The target is a solute-binding protein family 3/N-terminal domain-containing protein from Chitinimonas, or possibly one domain of it: MCRKLWFFSVLTLFGGHASSACQIALAYNSEPSPPYFIGEGYIGPSKPGAAVELLQLTAAQVGCTLKLIRVPNMRVLAEAQVGKHDGVFMYSYNAERATSFVYPTREGKPDSSRRITTLSYYLYKTKGSPVSWDGQHFSGINAPIGVNLGWSVGKDLLARGLQIEEAISTKQNFAKLRSGRIAAYATQDLAGDSEIADENITDVERLPIPLSSKDYFIMFNMPYYQQNHDRVEQFWTTLGTLRESTLPGILRKYASD

The starting design is a 63-residue minibinder: RKLTKKELYNFIKREVFDSNGDFDFEPGKGNETDEDTERYKEQYEAEKKREFQALLKEFGLIS

Predicted starting complex, target first:
């Protein structure tokens, strides 16, 4: 009586197959932007900032290995463009970048629901100043607008036909504002509001309507996106969900410190 | 698709000289004068030029 022995080889799939092959290397600025990323240099601190924590939570939930690399600001996009990094984060959309990098999109436009955060620029003025901004028109501007040297808000104001005066720091711009040298100060709400609170400034107010708001994203180089399409889309979607539920709590941690 | 050498050159030029508004970094301590601001501006423009040349060399766009 001959009996055939059949060996069934059960191929056990190891953890770390296609899903654990989700590896994402992102570059970001080695210079800080509190509260979103903090510390200086090539290696981030143990308390890395709110944007980094959000990305780490996102990677953990998706099951991706995340490698974060700090790079001098002028090099970040150039290095990612040539494939040294899979992508970058905390960059705003512009159409020229979209020819080289992939952003989360919906109906052919950047998808704000999958942003890391939004940064908003406001005017600050002395109380009683005639300066006003209604979202379309300026009025009461009889001196230059103060801006930080090299910040994009300065270029935006020049393009609108306003005069600007540059200074290095938030403190210097507030001193110019309070002495009447500038008509208003245009800066991010985090920088302006923090200075007012930290220095107990009582004679300055923020105008209620922002000059602009910019969404900030993870964007990927085009080859990485093409090879990792479904994984990138999942990462962006998970990021957007986690941002809604966790980022306010994360930010409170950095505000109380 | 891959950028041509000309396209890569123009990309690097734009991102070094024209895109700094994404990161609103301030190097000062708050006691700067107008002379300090002008000196910093000159130093920053020189740094941009150096970094631009370094990137062009690194990526094989100049010798």
């Amino acid at each position: 009586m001959c009996r055939k022995l059949w060996f069934f080889s059960v191929l056990t799939l190891f953890g770390g197959h296609a899903s654990s092959a989700c590896q994402i290397a992102l570059a970001y600025n080695s210079e800080p932007s509190p509260p979103y990323f903090i510390g200086e240099g090539y290696i981030g601190p143990s308390k890395p900032g709110a944007a980094v924590e959000l990305l780490q939570l996102t990677a953990a939930q998706v099951g991706c290995t995340l490698k974060l690399i700090r790079v001098p600001n002028m090099r970040v996009l150039a290095e990612a463009q040539v494939g040294k990094h899979d992508g970058v984060f905390m960059y705003s959309y512009n159409a020229e970048r979209a020819t080289s990098f992939v952003y989360p999109t919906r109906e052919g436009k950047p998808d704000s629901s999958r942003r890391i955060t939004t940064l908003s620029y406001y005017l600050y003025k002395t109380k009683g100043s005639p300066v006003s901004w209604d979202g379309q028109h300026f009025s009461g501007i009889n001196a230059p607008i103060g801006v930080n040297l090299g910040w994009s808000v300065g270029k935006d104001l020049l393009a609108r036909g306003l005069q600007i005066e540059e200074a290095i720091s938030t403190k210097q711009n507030f001193a110019k504002l309070r002495s009447g040298r500038i008509a208003a100060y245009a800066t991010q709400d985090l920088a302006g509001d923090s200075e007012i609170a930290d220095e107990n400034i009582t004679d300055v107010e923020r105008l209620p309507i922002p000059l602009s708001s910019k969404d900030y994203f993870i964007m990927f180089n085009m080859p990485y996106y093409q090879q990792n399409h479904d994984r990138v889309e999942q990462f962006w979607t998970t990021l957007g969900t986690l941002r809604e539920s966790t980022l306010p709590g994360i930010l409170r941690k950095y505000a109380s410190d | 698709r891959k950028l041509t050498k000309k396209e890569l050159y123009n990309f690097i030029k734009r991102e070094v000289f024209d895109s700094n508004g994404d990161f609103d970094f301030e190097p000062g301590k708050g006691n700067e004068t107008d002379e300090d601001t002008e000196r910093y501006k000159e130093q920053y423009e020189a740094e941009k030029k150096r970094e631009f040349q370094a990137l062009l060399k690194e990526f094989g766009l100049i010798s």

The binder's two helices lie against a target helix running through Met74, Arg75, Leu77, Ala78, Gln81 and Val82. The long loop between them reaches toward target Phe37, Tyr91, Arg97 and Trp151, then passes along target Ile168 to Thr170.

Nothing here has been made or assayed, so every structure and binding effect is a prediction. Each mutant is compared with the parent, the best design up to that point.

What happens when L3M, D34E and E58P are combined? Binder Leu3 rests on target Gln81. In the binder's second helix, Asp34 forms salt bridges with target Lys176 and Arg181, and Glu58 with target Arg75 and Lys84.

Prediction: Computed binding goes down sharply, and no reliable pose emerges. Proline could disrupt the helix as well as remove a useful charge, but its effect is not separated from the others.

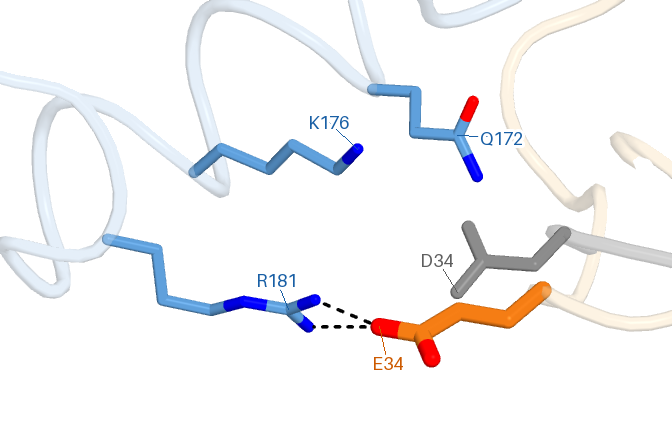
D34E beside target Gln172, Lys176 and Arg181, with the old side chain gray, the new one orange and the target's residues blue. These views use one predicted model apiece and draw its polar contacts as dashes; only those that persist from model to model count as bonds in the text.

How does F59I fare? Binder Phe59, late in the second helix, lies across target Ala78, Glu79 and Val82.

Prediction: Predicted affinity falls. Isoleucine reaches only target Val82, which suggests that a compact, branched side chain cannot cover this patch as a broad ring does.

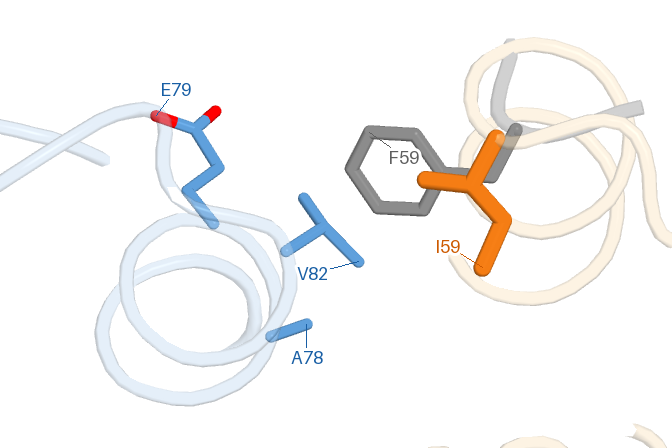
F59I with target Ala78, Glu79 and Val82.

What do E15Q, F23L and Y44F do together? Binder Glu15, in the first helix, touches target Leu77 and pairs with target Arg97. The loop's Phe23 sits among target Asn29, Phe37, Asn73 and Tyr91, while Tyr44 in the second helix leans on target Met74.

Prediction: Computed binding hardly moves, and the parent stays. Gln15 loses the salt bridge and Phe44 only grazes target Met74, while Leu23 settles against target Ser33, Phe37, Met90 and Tyr216. That new packing may offset the losses.

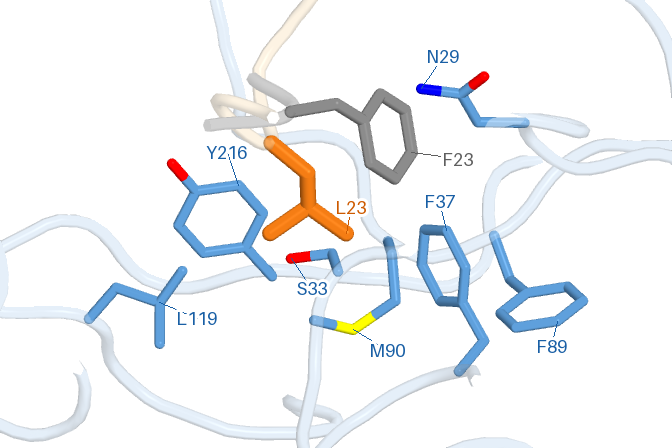
F23L amid target Asn29, Ser33, Phe37, Met90 and Tyr216.

What follows from D18Q, G28N and L55V? In the binder loop, Asp18 brushes target Lys155, and Gly28 brushes target Ile168 and Ser169. Leu55, in the second helix, packs against target Arg75 and Ala78.

Prediction: This mutant's predicted affinity falls. Asn28 gains packing on target Ile168, but Gln18 has no lasting partner and Val55 misses target Ala78. Valine's shorter reach and poorer fit to helices may contribute.

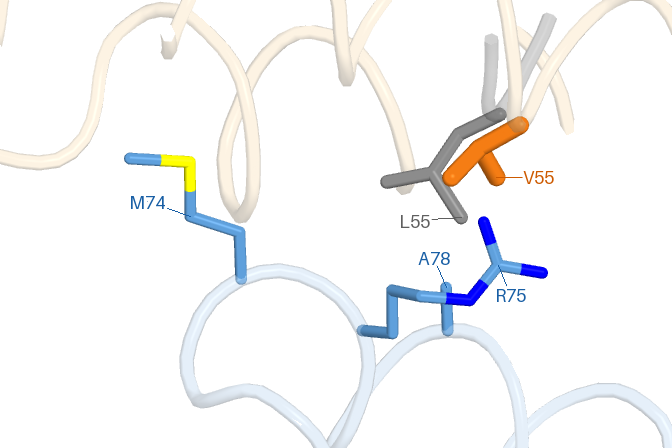
L55V near target Met74, Arg75 and Ala78.

How does the binder loop respond to D24W, G30D and T33H? Asp24 hydrogen-bonds to target Tyr121 and Gln188 and touches target Trp151. Gly30 and Thr33 only skim the region around target Gln172.

Prediction: Computed binding goes down. The backbone of His33 bonds to target Gln172 and Asp30 grazes target Lys171, while Trp24 lies on target Gly150 and Trp151 without the aspartate's hydrogen bonds. A bulky ring may be a poor trade for a small polar group here.

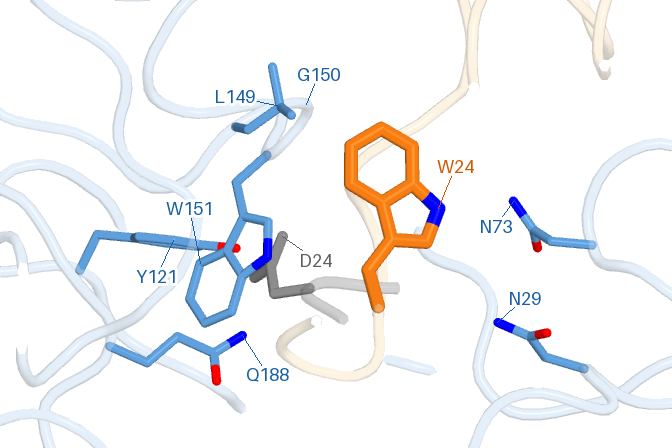
D24W with target Tyr121, Gly150, Trp151 and Gln188.

What does L3T do on its own? Leu3, just ahead of the binder's first helix, packs against target Gln81.

Prediction: There is a fall in predicted affinity. Threonine hydrogen-bonds to target Gln81, but the bond apparently does not repay the loss of leucine's packing.

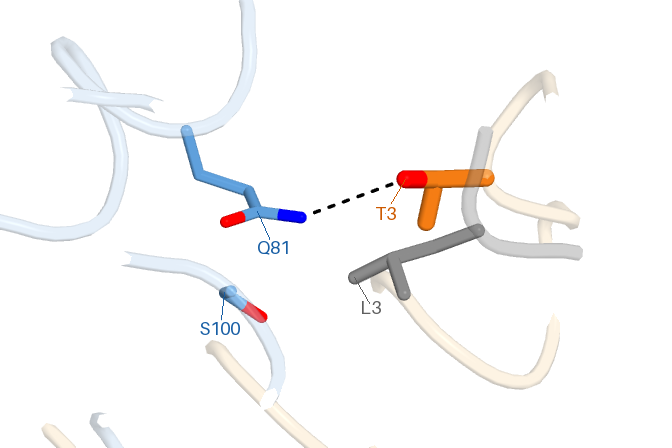
L3T next to target Gln81 and Ser100.

What about E15Q alone? Binder Glu15 lies on target Leu77 and makes a salt bridge with target Arg97.

Prediction: Computed binding is essentially unchanged, so the parent is retained. Glutamine, similar in shape but neutral, keeps the Leu77 contact without the salt bridge. That charge pair seems to add little in this parent.

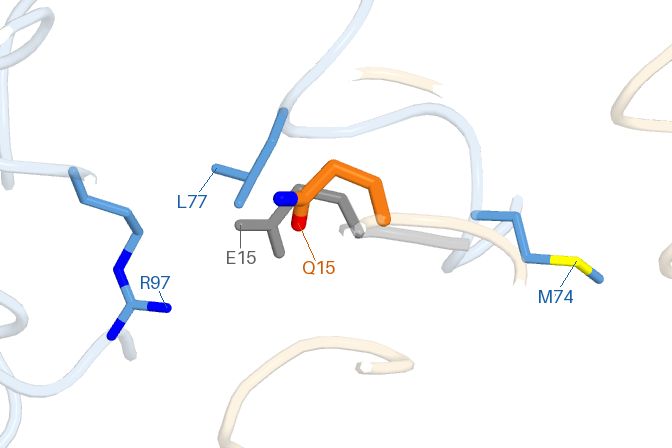
E15Q with target Met74, Leu77 and Arg97.

What comes of V16I, S19P and N20D? Val16, in the binder's first helix, packs on target Met74. In the loop, Ser19 and Asn20 make only glancing contact with target Arg97 and Gly150, respectively.

Prediction: Predicted affinity rises, and all three replacements pass into the new parent. Ile16 merely grazes target Met74, but the backbone of Pro19 bonds to target Lys155, and Asp20 bonds to target Asn94 and pairs with target Lys214. Farther along, the binder's backbone gains bonds to target Trp151, Ile168 and Ser169. Proline may stiffen the loop while aspartate suits the basic surroundings, though neither is tested alone.

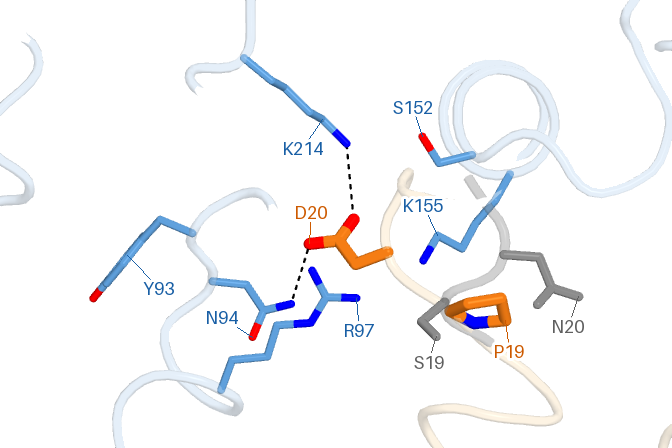
N20D and S19P near target Asn94, Arg97, Lys155 and Lys214, with the old binder laid onto the new pose.

How do F11T, E15K and D36E fare? Phe11, in the binder's first helix, covers target Leu77, Gln81 and Phe101. Glu15 pairs with target Arg97, and Asp36 in the second helix has no regular partner.

Prediction: Computed binding goes down a long way. Thr11 retains only target Gln81, Lys15 lies on target Leu77 and Ala78, and Glu36 remains unengaged. Losing the ring's hydrophobic cover is a plausible cause, as is putting a positive charge near target Arg97.

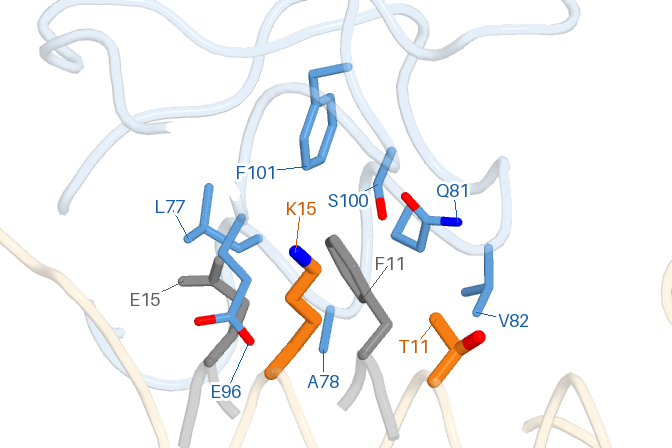
E15K and F11T with target Leu77, Ala78, Gln81 and Phe101.

What is the effect of K6E? Lys6, in the binder's first helix, makes no lasting contact with the target.

Prediction: Computed binding goes up, and Glu6 is carried forward in the parent. It has no steady partner either. In the binder loop, the backbone of Asp20 now bonds to target Asn94 and Arg97, and Gly21 takes over from Asp22 in bonding to target Ser92. These distant shifts do not explain how the charge reversal helps.

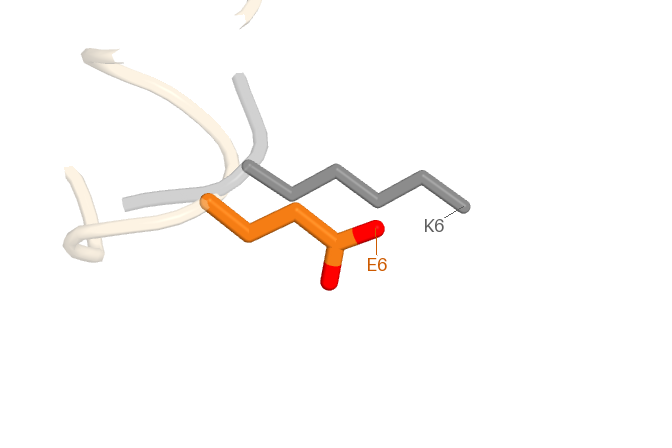
K6E, with no target residue close enough to be drawn.

What does L3Y do? Binder Leu3 still rests on target Gln81.

Prediction: Predicted affinity falls. Tyrosine touches both target Gln81 and Val82, yet binder Asp20 and Gly21 lose backbone bonds to the target. The larger ring may shift how the binder sits; with the threonine result, this suggests that leucine's size and shape suit the spot.

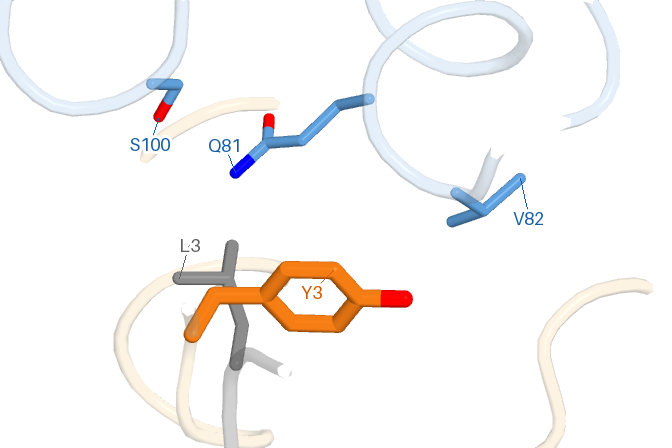
L3Y beside target Gln81, Val82 and Ser100.

What happens with P19S, E32D and E51I? In the binder loop, the backbone of Pro19 bonds to target Lys155, and Glu32 touches target Ile168 and bonds to target Ser169. Glu51, in the second helix, lies on target Met74 and pairs with target Arg75.

Prediction: The fall in predicted affinity is large. Ser19 and Asp32 preserve the old contacts, and serine adds a bond to target Arg97, but Ile51 loses target Arg75. The missing salt bridge and a more flexible loop could both contribute.

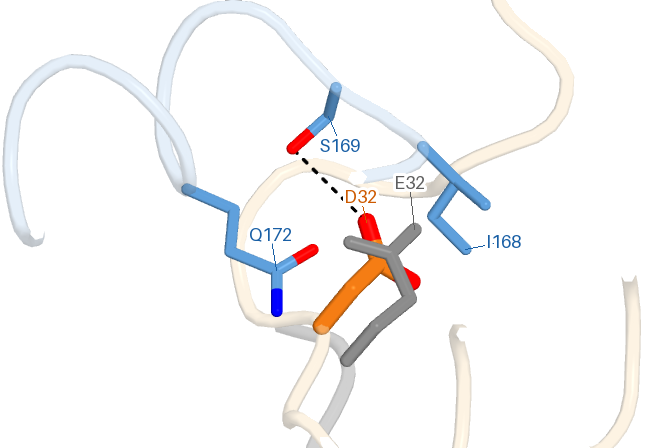
E32D with target Ile168, Ser169 and Gln172.

How does D22E fare? Asp22 in the binder loop bonds to target Asn73, packs on target Tyr91 and forms a salt bridge with target Arg97.

Prediction: Computed binding goes down. Glutamate keeps Asn73 and Tyr91 but loses the salt bridge, and binder Gly21 also lets go of target Arg97. The extra methylene probably misplaces the charge.

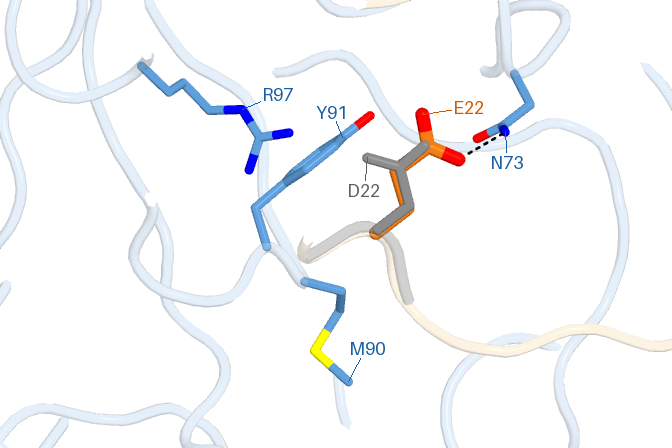
D22E among target Asn73, Met90, Tyr91 and Arg97.

What does Y40M change? Tyr40, in the binder's second helix, lies against target Leu149 and Ile168.

Prediction: Predicted affinity falls here. Methionine touches the same residues, so the local contacts offer little explanation, although binder Tyr44 loses target Met74. A rigid ring may fill this hydrophobic patch better than a flexible chain.

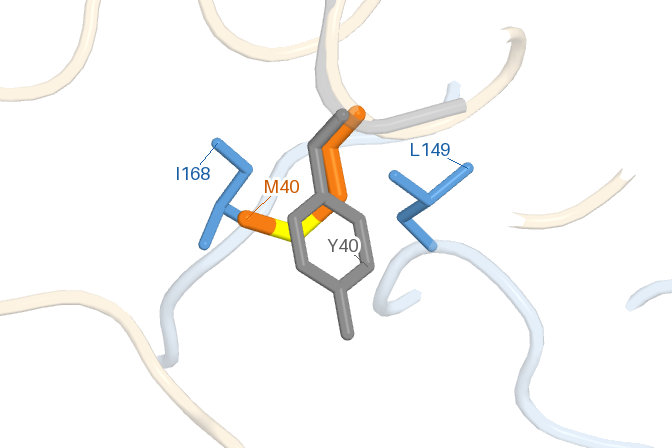
Y40M against target Leu149 and Ile168.

What results from F23N, E32Y and Y44L? Binder Phe23 now nestles among target Ser33, Tyr36, Phe37, Met90, Leu119 and Tyr216. Binder Glu32 bonds to target Ser169, and binder Tyr44 packs on target Met74.

Prediction: The mutant's computed binding goes down. Asn23 touches only target Asn29 and Phe37, Tyr32 packs on target Ile168 and Ser169 without the hydrogen bond, and Leu44 scarcely reaches target Met74. A small polar residue in the largely hydrophobic pocket is a likely contributor.

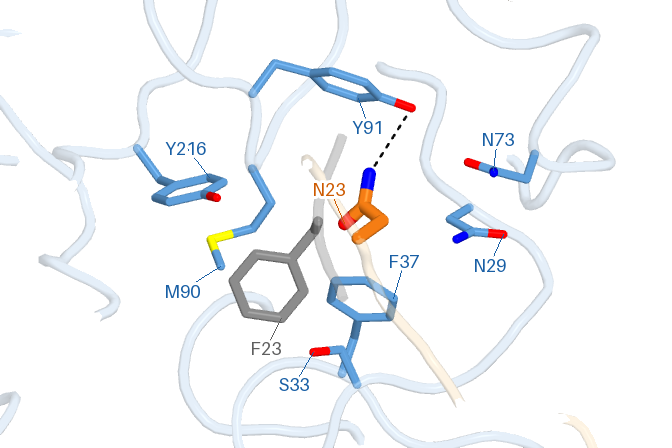
F23N near target Asn29, Phe37, Met90 and Tyr216.

How does the binder loop take D20I, G30Y and E32I? The backbone of Asp20 bonds to target Asn94 and Arg97, Gly30 skims target Ser169 and Lys171, and Glu32 engages target Ile168 and Ser169.

Prediction: Predicted affinity falls steeply. Ile20 packs on target Asn94 and Arg97 but keeps only the bond to Arg97, Tyr30 finds no stable partner, and Ile32 just grazes target Gln172. Together, these hydrophobic replacements seem ill suited to a loop held largely by polar contacts.

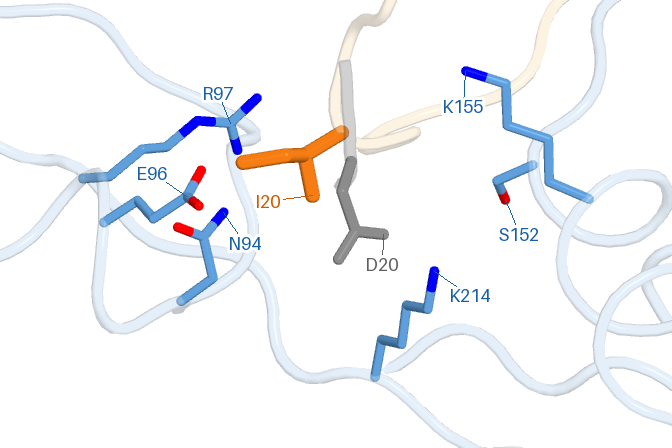
D20I with target Asn94, Arg97, Lys155 and Lys214.

What does F23L do by itself? Binder Phe23 occupies the pocket lined by target Ser33, Tyr36, Phe37, Met90, Leu119 and Tyr216.

Prediction: Computed binding goes down. Leucine keeps target Ser33, Phe37 and Met90 but misses the rest, so it probably underfills the pocket. Its earlier, neutral appearance came with other replacements and a parent whose Phe23 sat differently.

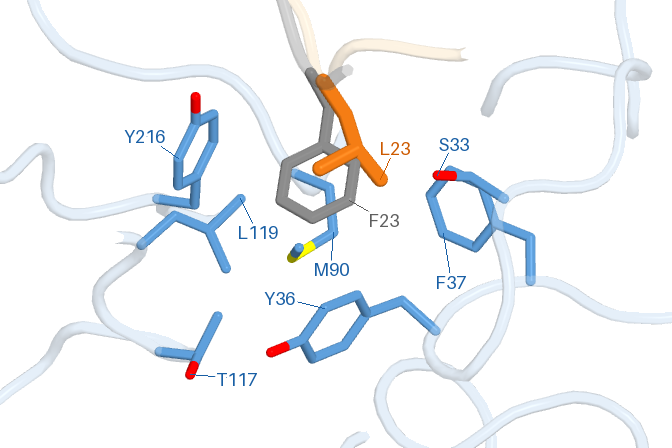
F23L among target Ser33, Tyr36, Phe37, Met90, Leu119 and Tyr216.

What do P19F, Y40R and F59Y do together? The backbone of binder Pro19 bonds to target Lys155, binder Tyr40 covers target Leu149 and Ile168, and binder Phe59 spans target Ala78, Glu79 and Val82.

Prediction: Predicted affinity falls heavily, and the complex cannot be modelled with confidence. A looser loop, a charge on a hydrophobic patch and an added hydroxyl are all possible causes, with no contacts to decide among them.

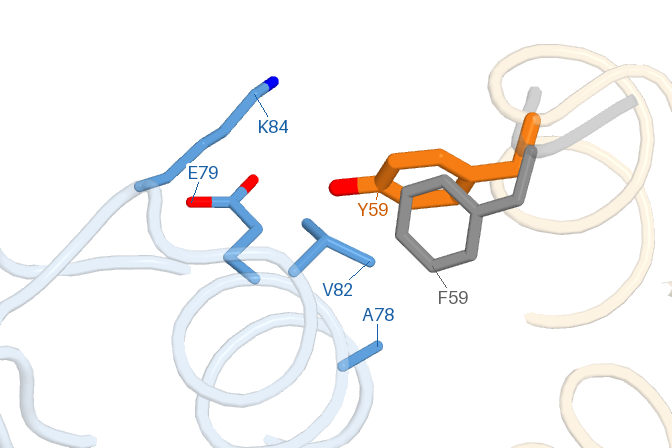
F59Y with target Ala78, Glu79, Val82 and Lys84.

The best design overall carries K6E, V16I, S19P and N20D. Its interface is modelled with confidence, and its predicted affinity is far above that of the start: RKLTKEELYNFIKREIFDPDGDFDFEPGKGNETDEDTERYKEQYEAEKKREFQALLKEFGLIS

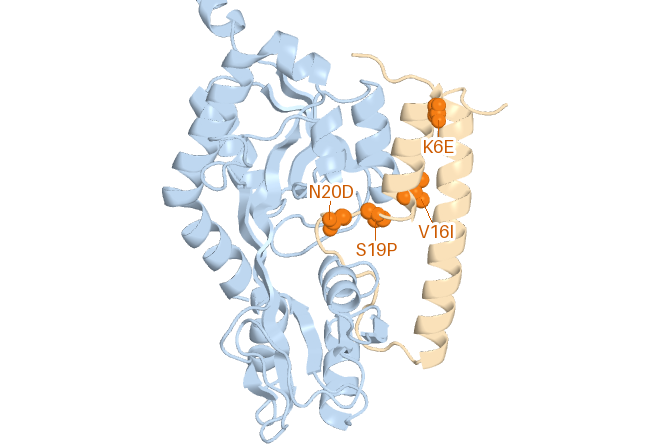
The whole final complex, with the target pale blue, the binder pale orange and the side chains that differ from the start as orange spheres.

For this target, the predictions favor aromatic side chains on the hydrophobic patches: binder Phe23 in the pocket around target Phe37 and Met90, binder Tyr40 on target Leu149 and Ile168, and binder Phe59 on target Ala78 and Val82. They also favor leucine at binder position 3 against target Gln81, a short acid at binder position 22 facing target Arg97 and, for unclear reasons, glutamate at binder position 6.

On the less direct evidence of combined replacements, they favor the binder's Pro19 and Asp20 at the start of the loop, Phe11 and Leu55 against the target helix, polar Asp24 and Glu32 in the loop, and acidic Glu51 and Glu58 near target Arg75. Binder position 15 tolerates glutamine, at least in the starting design. The changes to avoid are shrinking the aromatic anchors, lengthening Asp22 and, more tentatively, putting hydrophobic bulk at the loop's polar positions or proline in the second helix.